Interviewer: What is the target?

Designer: Subunit IIB of a PTS sugar transporter from the Terrabacteria group of bacteria, possibly just one domain of it.

Interviewer: And the site?

Designer: It includes the target's Cys38 to Ala41, Val70, Thr87 to Pro90, and a stretch from Ser99 to Arg107 holding Leu101, Pro102, Leu104 and Leu105.

Interviewer: The target sequence is: MITGAKEDARVRSQSKAPGRQAFSKEGGGIIKRIIVACGTAIATSTHVASKIKKALEDRNLKVPILQCRVSEIEGLARDSDMVVATTQVPSTVRAKVVSGLPILLGRGDKEVIEEIIRFVLEK

The starting binder, a helical minibinder of 77 residues, is: GKNDELSEQAEKYIEEFIDLFTSGDEEERELAIEALAEFVHETRKQNPELADKLKKRFLELADDEDLKKLFEKIFDS

The predicted pose of the binder on its target:
């Protein structure tokens, strides 16, 4: 299996394979995701996720938004993700964590939304 | 130190809740009560010692006797 030989220089020369979808794993950048994490109240996490989705859509940004319980974050989150949480997140989670409470409650939510947008737009 | 006992994340949540309880309107306070109750419940399940530290911190920051009583009810339920 020598297929990756030319492209497998660790440094990822980013030279394009001819017309391939290499960006899904080898050539592309890291795909950022937003993970909305709440305790047991599904309505609160859905509300937060809905507001984030709207804000991203208003900016024509298409970023995956996942919902999970806090107990699931360790198995789900990648270092490149952002976690928006309405409760304590374990310290073992290495993804960036921001509070979802301002979004849930509608107070101070603009600042959190701007932070999410900034995260999505960072390379 | 006290900072070592509570993470930066926990301190941020405390700040957000206190602001809502002291400056929020009636609807915001009602939502904050429900959100804090769930926050406490989840924290106590994961780390009872942390929940006790949070209770003390909320009571220290409450400037109002009615607010102290409210926090006690939430944390003790």
């Amino acid at each position: 299996m020598i297929t990756g030989a030319k492209e497998d220089a660790r440094v990822r020369s980013q030279s394009k394979a001819p017309g391939r979808q290499a960006f899904s794993k080898e050539g592309g950048g890291i795909i950022k995701r937003i993970i909305v994490a709440c305790g047991t109240a599904i309505a609160t996490s859905t509300h937060v996720a809905s507001k984030i989705k709207k804000a991203l859509e208003d900016r024509n940004l298409k970023v995956p938004i996942l919902q999970c319980r806090v107990s699931e974050i360790e198995g789900l989150a990648r270092d490149s993700d952002m976690v928006v949480a309405t409760t304590q997140v374990p310290s073992t989670v290495r993804a960036k964590v921001v509070s979802g409470l301002p979004i849930l409650l509608g107070r101070g939510d603009k600042e959190v939304i701007e932070e999410i947008i900034r995260f999505v737009l960072e390379k | 130190g006290k900072n070592d006992e509570l993470s930066e994340q926990a301190e941020k949540y405390i700040e957000e809740f206190i602001d809502l309880f002291t400056s929020g309107d009636e609807e915001e306070r009602e939502l904050a009560i429900e959100a804090l109750a769930e926050f406490v419940h989840e924290t106590r399940k994961q780390n009872p010692e942390l929940a006790d530290k949070l209770k003390k911190r909320f009571l220290e920051l409450a400037d109002d006797e009615d607010l102290k009583k409210l926090f006690e009810k939430i944390f003790d339920s």

What kind of evidence is there?

Designer: Nothing is measured; every structure and every effect on binding is a model's prediction. Each design makes swaps in the parent, the best binder so far, and is compared with it.

Interviewer: True or false: with S23N, predicted binding falls below the parent's.

Designer: False; it is about the same, so the parent stays. The binder's Ser23, in helix 1, only grazes the target's Arg107. The placement of Asn23 is too uncertain to interpret.

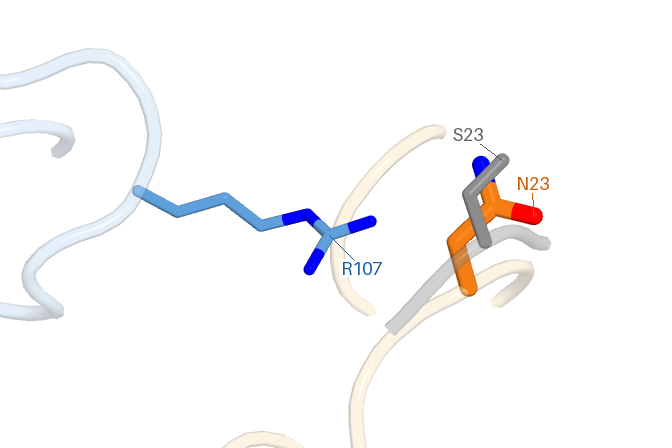
S23N near the target's Arg107, with the old side chain gray, the new one orange and target residues blue. Throughout, dashed lines are the polar contacts of just the one model drawn; the text counts only contacts that most of the models share.

Interviewer: Is E28Q predicted to be better, worse or a tie?

Designer: Better, and it becomes the parent. Glu28, in helix 2, forms a salt bridge with the target's Arg107, whereas neutral Gln28 simply rests against it. An exposed salt bridge may repay little of the cost of shedding water, though the contacts alone don't explain the gain.

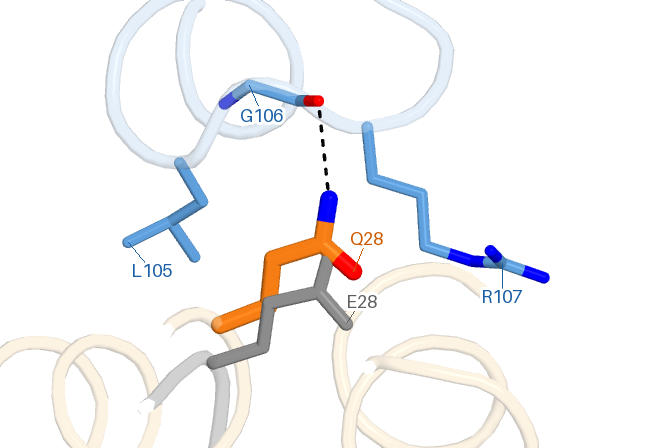
E28Q with the target's Leu105, Gly106 and Arg107.

Interviewer: Does K12R/E38D help predicted binding, hurt it, or do neither?

Designer: It helps, and both swaps carry forward. Neither Lys nor Arg at position 12, in helix 1, keeps hold of the target. In helix 2, Glu38 hydrogen-bonds to the backbone of the target's Thr40. The shorter Asp38 bonds to the backbone of Gly39, Thr40 and Ala41, and to the Thr40 side chain. That snug fit to the loop is the likelier cause, but it isn't isolated.

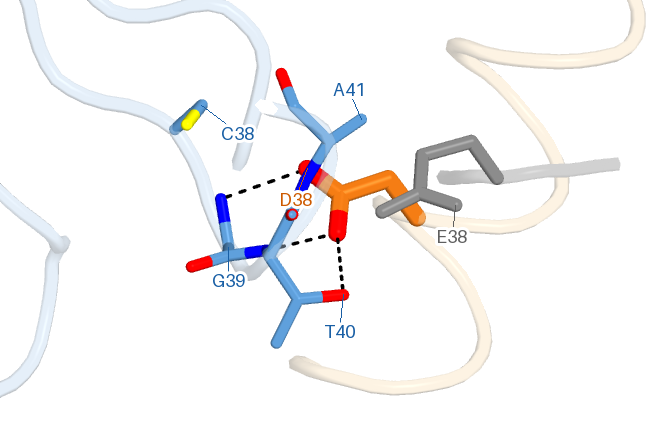
E38D with the target's Cys38, Gly39, Thr40 and Ala41.

Interviewer: True or false: Y13N/L31I/F39W is expected to bind less well than the parent.

Designer: False; it is expected to bind better and takes over as parent. In helix 1, Tyr13 hydrogen-bonds to the target's backbone at Ala85 and Thr87. Asn13 bonds to Ser99 instead, still touching Leu101. In helix 2, Ile31 settles against the target's Leu104, which the old leucine only brushes. Trp39 keeps the phenylalanine's contacts with the target's Thr87 and Gln88 and also reaches Leu101. Shrinking one side chain may make room for enlarging another, but the credit belongs to the set.

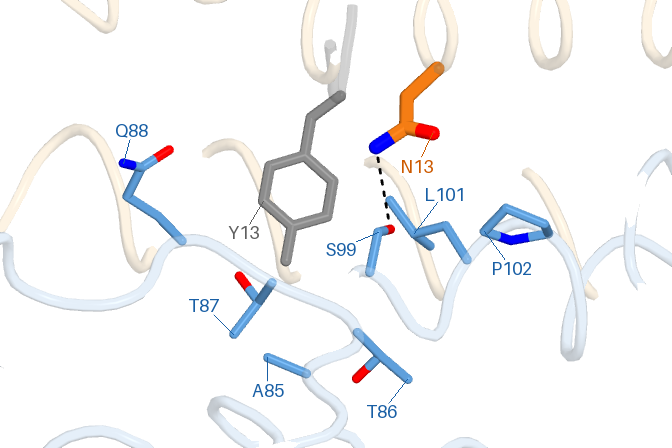
Y13N with the target's Ala85 to Gln88, Ser99, Leu101 and Pro102.

Interviewer: Better, worse or tie for D19E/S23N?

Designer: A predicted tie, so neither is kept. In helix 1, Asp19 has a salt bridge to the target's Arg107, while the longer Glu19 just leans on it. Asn23 loses the serine's faint touch there. That salt bridge seems dispensable.

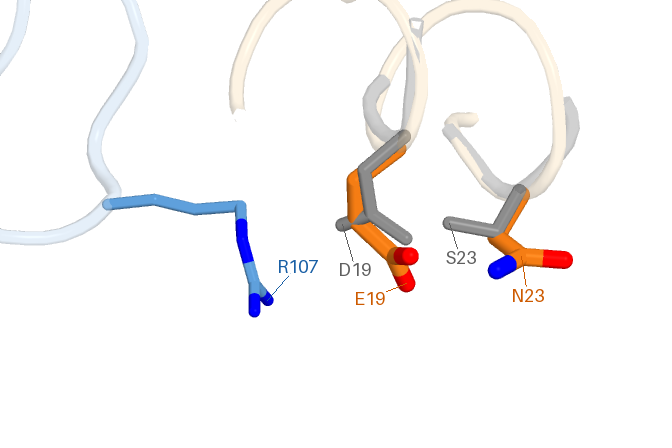
D19E/S23N beside the target's Arg107.

Interviewer: How do you rate E16V/L20V?

Designer: It helps predicted binding greatly, giving a new parent. Both positions are in helix 1. Glu16 lies against the target's Arg107, whereas Val16 meets Pro102 and Leu105. Val20 keeps the leucine's contact with Leu105 and adds Arg107. Elsewhere, the binder's Ile31 reaches the target's Leu105, and Trp39 hydrogen-bonds to Gln88. Compact nonpolar side chains probably let the binder close over this greasy patch.

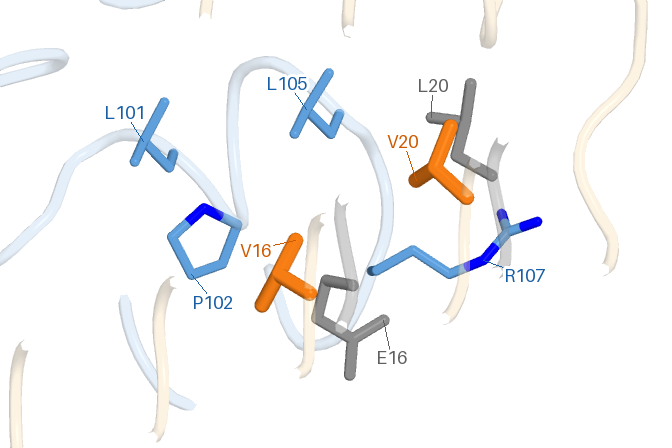
E16V/L20V with the target's Leu101, Pro102, Leu105 and Arg107.

Interviewer: True or false: V16F/W39D weakens predicted binding.

Designer: True, and the parent stays. Phe16 adds the target's Leu101 and Arg107 to the valine's contacts, but the binder's Phe17 and Val20 lose Leu105. Asp39 still touches the target's Thr87 and hydrogen-bonds to Gln88, yet no longer lies against Gln88 as tryptophan does. Crowding at 16, the missing ring at 39, or both could be responsible.

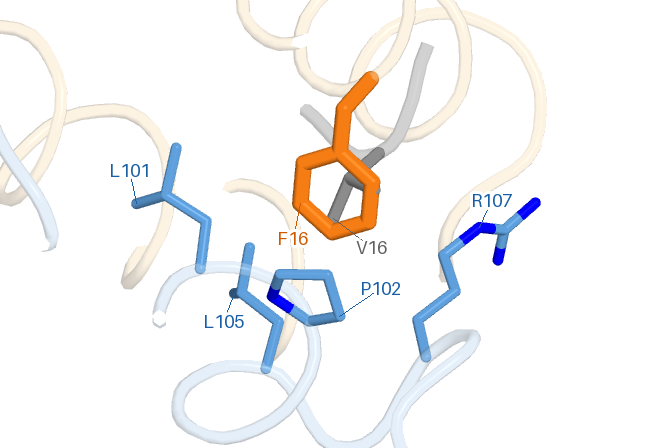
V16F with the target's Leu101, Pro102, Leu105 and Arg107.

Interviewer: Which label suits I31L/L50N: better, worse or tie?

Designer: A tie in the prediction, so it isn't adopted. Leu31 sits more loosely than isoleucine against the target's Leu104 and Leu105, while the binder's Ala32 gains contact with Leu105, perhaps compensating. In helix 3, Asn50 gives up only the leucine's slight touch on the target's Gln88.

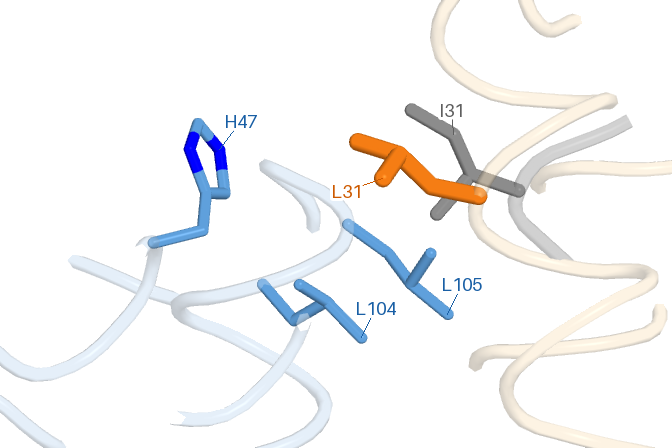
I31L with the target's His47, Leu104 and Leu105.

Interviewer: Is Q9E/V20A/D38L helpful, harmful or neutral?

Designer: Very harmful to predicted binding, and it is dropped. Position 9, in helix 1, trades a faint contact with the target's Ser99 for one with Val97. Ala20 hardly reaches the target's Leu105 and Arg107, which valine covers. Leu38 keeps a backbone bond to the target's Thr87, but its nonpolar side chain cannot replace the aspartate's bonds to Gly39 and Thr40. Losing grip in both places plausibly explains the large fall.

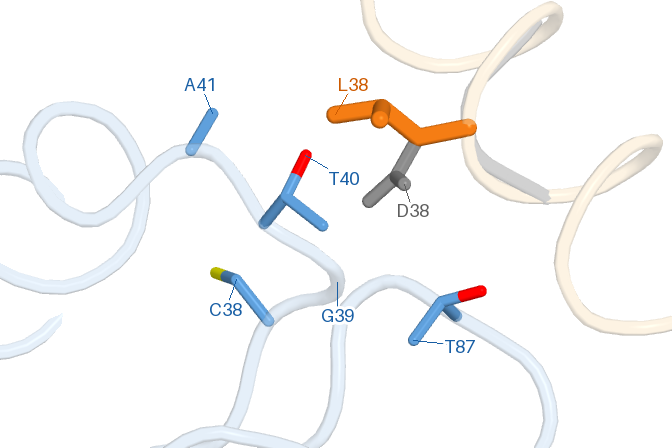
D38L with the target's Cys38 to Ala41 and Thr87.

Interviewer: True or false: D38E/Q46E no longer matches the parent's predicted binding.

Designer: True; it is worse and isn't kept. Glu38 retains the aspartate's bonds and adds the backbone of the target's Ala41, so its contacts reveal no fault. In helix 2, Gln46 touches the target's Gln88 and Pro90 and hydrogen-bonds to the Gln88 backbone. Glu46 keeps Pro90 but leaves Gln88, bonding to the Ser91 backbone. The cost may lie there, or in fitting a longer chain at 38.

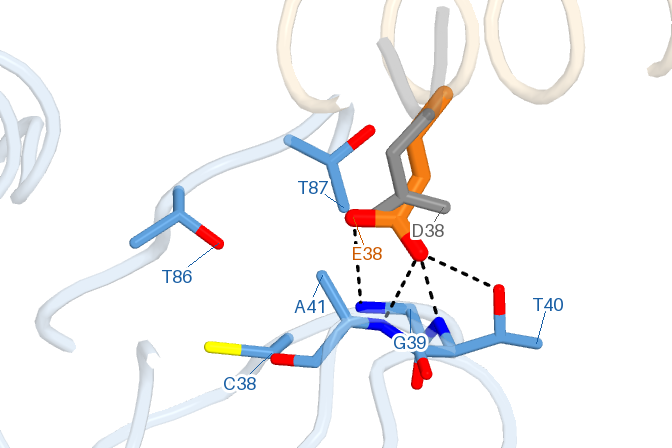
D38E with the target's Cys38 to Ala41, Thr86 and Thr87.

Interviewer: Where does K73R land: better, worse or tie?

Designer: A predicted tie, leaving the parent in place. Position 73 is in helix 4, where neither side chain makes lasting contact with the target, and the charge is unchanged.

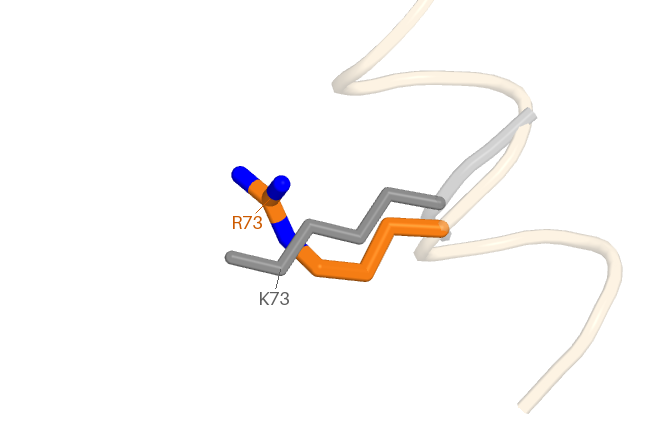
K73R, with no target residue close enough to be drawn.

Interviewer: Does S23P/Q28Y/E42D help, hurt or make no difference?

Designer: It hurts predicted binding badly and is discarded. In this parent, Ser23 hydrogen-bonds to the target's Arg107. Pro23 loses that and may strain helix 1. Tyr28 presses against the target's Leu105 and Gly106, where glutamine only skims Leu105 and Arg107. In helix 2, Glu42 spans the target's Gly39, Val70 and Thr87, but the shorter Asp42 reaches only Gly39. The whole binder shifts, and its Trp39 lets go of the target's Gln88, so no single swap can be blamed.

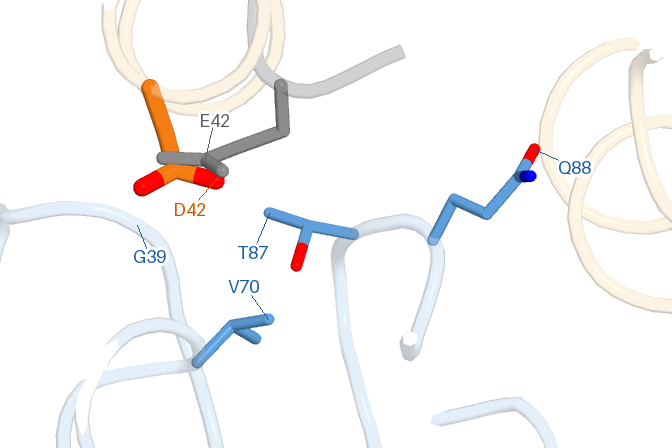
E42D with the target's Gly39, Val70, Thr87 and Gln88.

Interviewer: True or false: N13Y/I31T is modelled as a weaker binder than the parent.

Designer: True, far weaker, so it goes no further. Tyr13 regains its bonds to the target's Ala85 and Thr87 backbone but loses the asparagine's bond to Ser99. Thr31 still meets the target's Leu104 and Leu105, now bringing a hydroxyl to a nonpolar surface. The binder's Val16 loses the target's Leu105, and Asp38 loses its bond to Thr87. Tyrosine may be too bulky alongside Trp39, or threonine too polar.

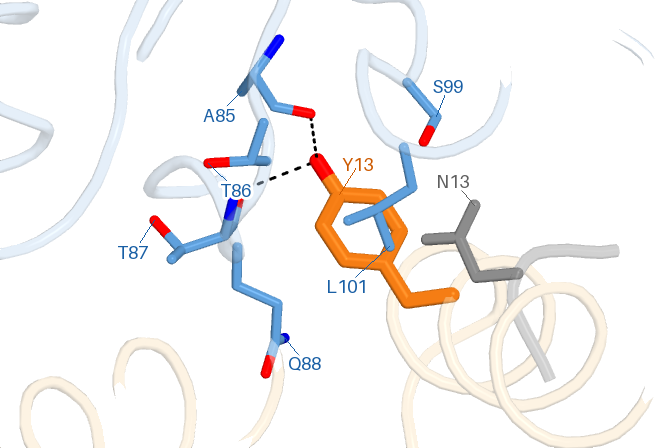
N13Y with the target's Ala85 to Gln88, Ser99 and Leu101.

Interviewer: How would you tag D38N/T43A?

Designer: As a predicted tie; the parent stands. Asn38 gives up the aspartate's hydrogen bonds to the target's Gly39 and Thr40, but stays against Gly39 and gains a bond to Thr87. In helix 2, Ala43 touches the target's Gln88 just as threonine does. This suggests that being short and polar matters more at 38 than being charged.

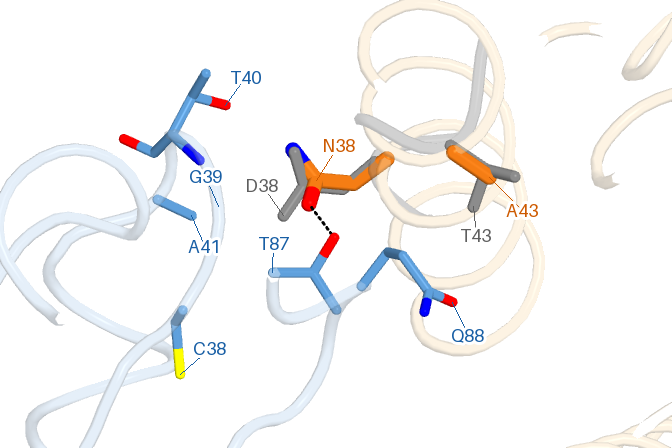
D38N/T43A with the target's Cys38 to Ala41, Thr87 and Gln88.

Interviewer: What is the rating for G24L/A32S?

Designer: It hurts predicted binding and is set aside. Gly24, in a loop, brushes the target's Arg107, and Leu24 brushes Leu105 instead. Ser32, in helix 2, skims Leu105 as alanine does, but the binder's Ile31 loses that leucine. The loop may need glycine's flexibility, or serine may suit the greasy patch poorly; these faint contacts can't settle it.

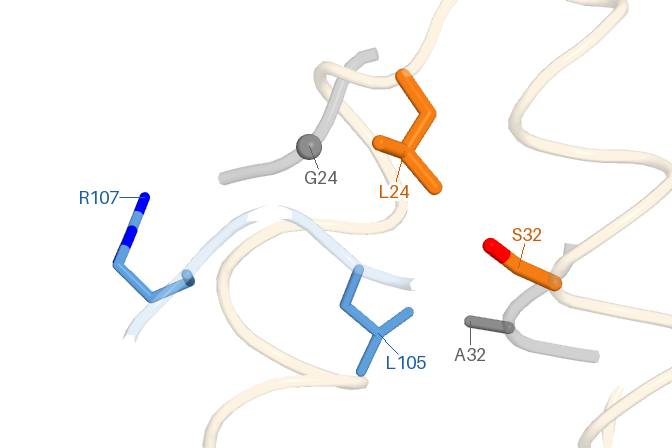
G24L/A32S with the target's Leu105 and Arg107.

Interviewer: True or false: Q9L/D38K/L50T lowers predicted binding.

Designer: True, so the parent remains. Leu9 lies along the target's Val97, Val98 and Ser99, more contact than glutamine makes, while Thr50 loses a slight touch on Gln88. Lys38 forfeits the aspartate's hydrogen bonds and scarcely meets the target's Gly39, Thr40 and Thr87. A long, positive side chain is a poor partner for backbone NH groups, making it the main suspect.

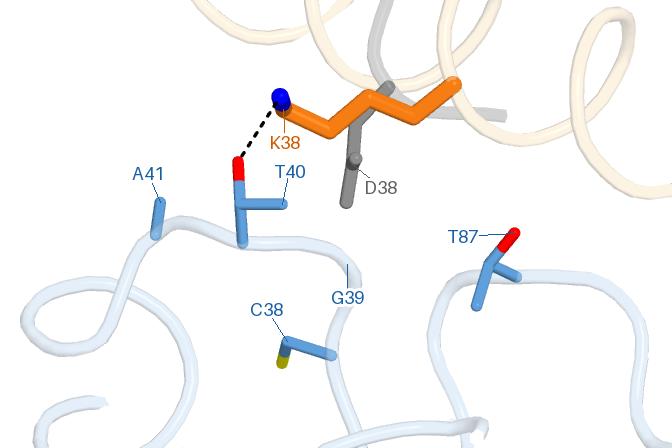
D38K with the target's Cys38 to Ala41 and Thr87.

Interviewer: Which design is best overall?

Designer: The one carrying K12R/Y13N/E16V/L20V/E28Q/L31I/E38D/F39W. It is predicted to bind far better than the start, and its interface is modelled with confidence.

Its sequence is: GKNDELSEQAERNIEVFIDVFTSGDEEQREIAIEALADWVHETRKQNPELADKLKKRFLELADDEDLKKLFEKIFDS

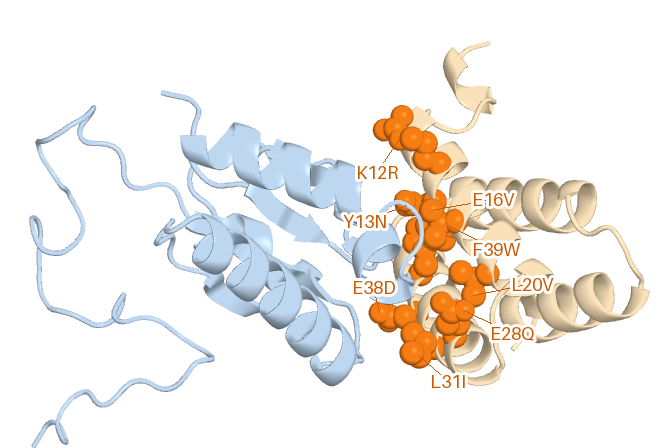
The final complex, with the target pale blue, the binder pale orange and side chains that differ from the start as orange spheres.

Interviewer: So what does this target want from a binder?

Designer: The predictions favor nonpolar cover for the target's Leu101, Pro102, Leu104 and Leu105, supplied by the binder's Val16, Phe17, Val20 and Ile31, with leucine tolerated at 31. Beside the target's Gly39 and Thr40, they favor a short polar residue at binder position 38, either Asp or Asn.

Around the target's Thr87 and Gln88, the favored arrangement is the binder's broad Trp39, long Glu42 and hydrogen-bonding Gln46, with small Asn13 bonding to the target's Ser99 nearby. Salt bridges to the target's Arg107 seem optional, and neutral Gln beats Glu at binder position 28.

The predictions argue against Leu or Lys at 38, extra bulk at 13 or 16, shrinking 20, 39 or 42, a polar residue at 31, and proline at 23. Those warnings all come from combined swaps, so each is an inference.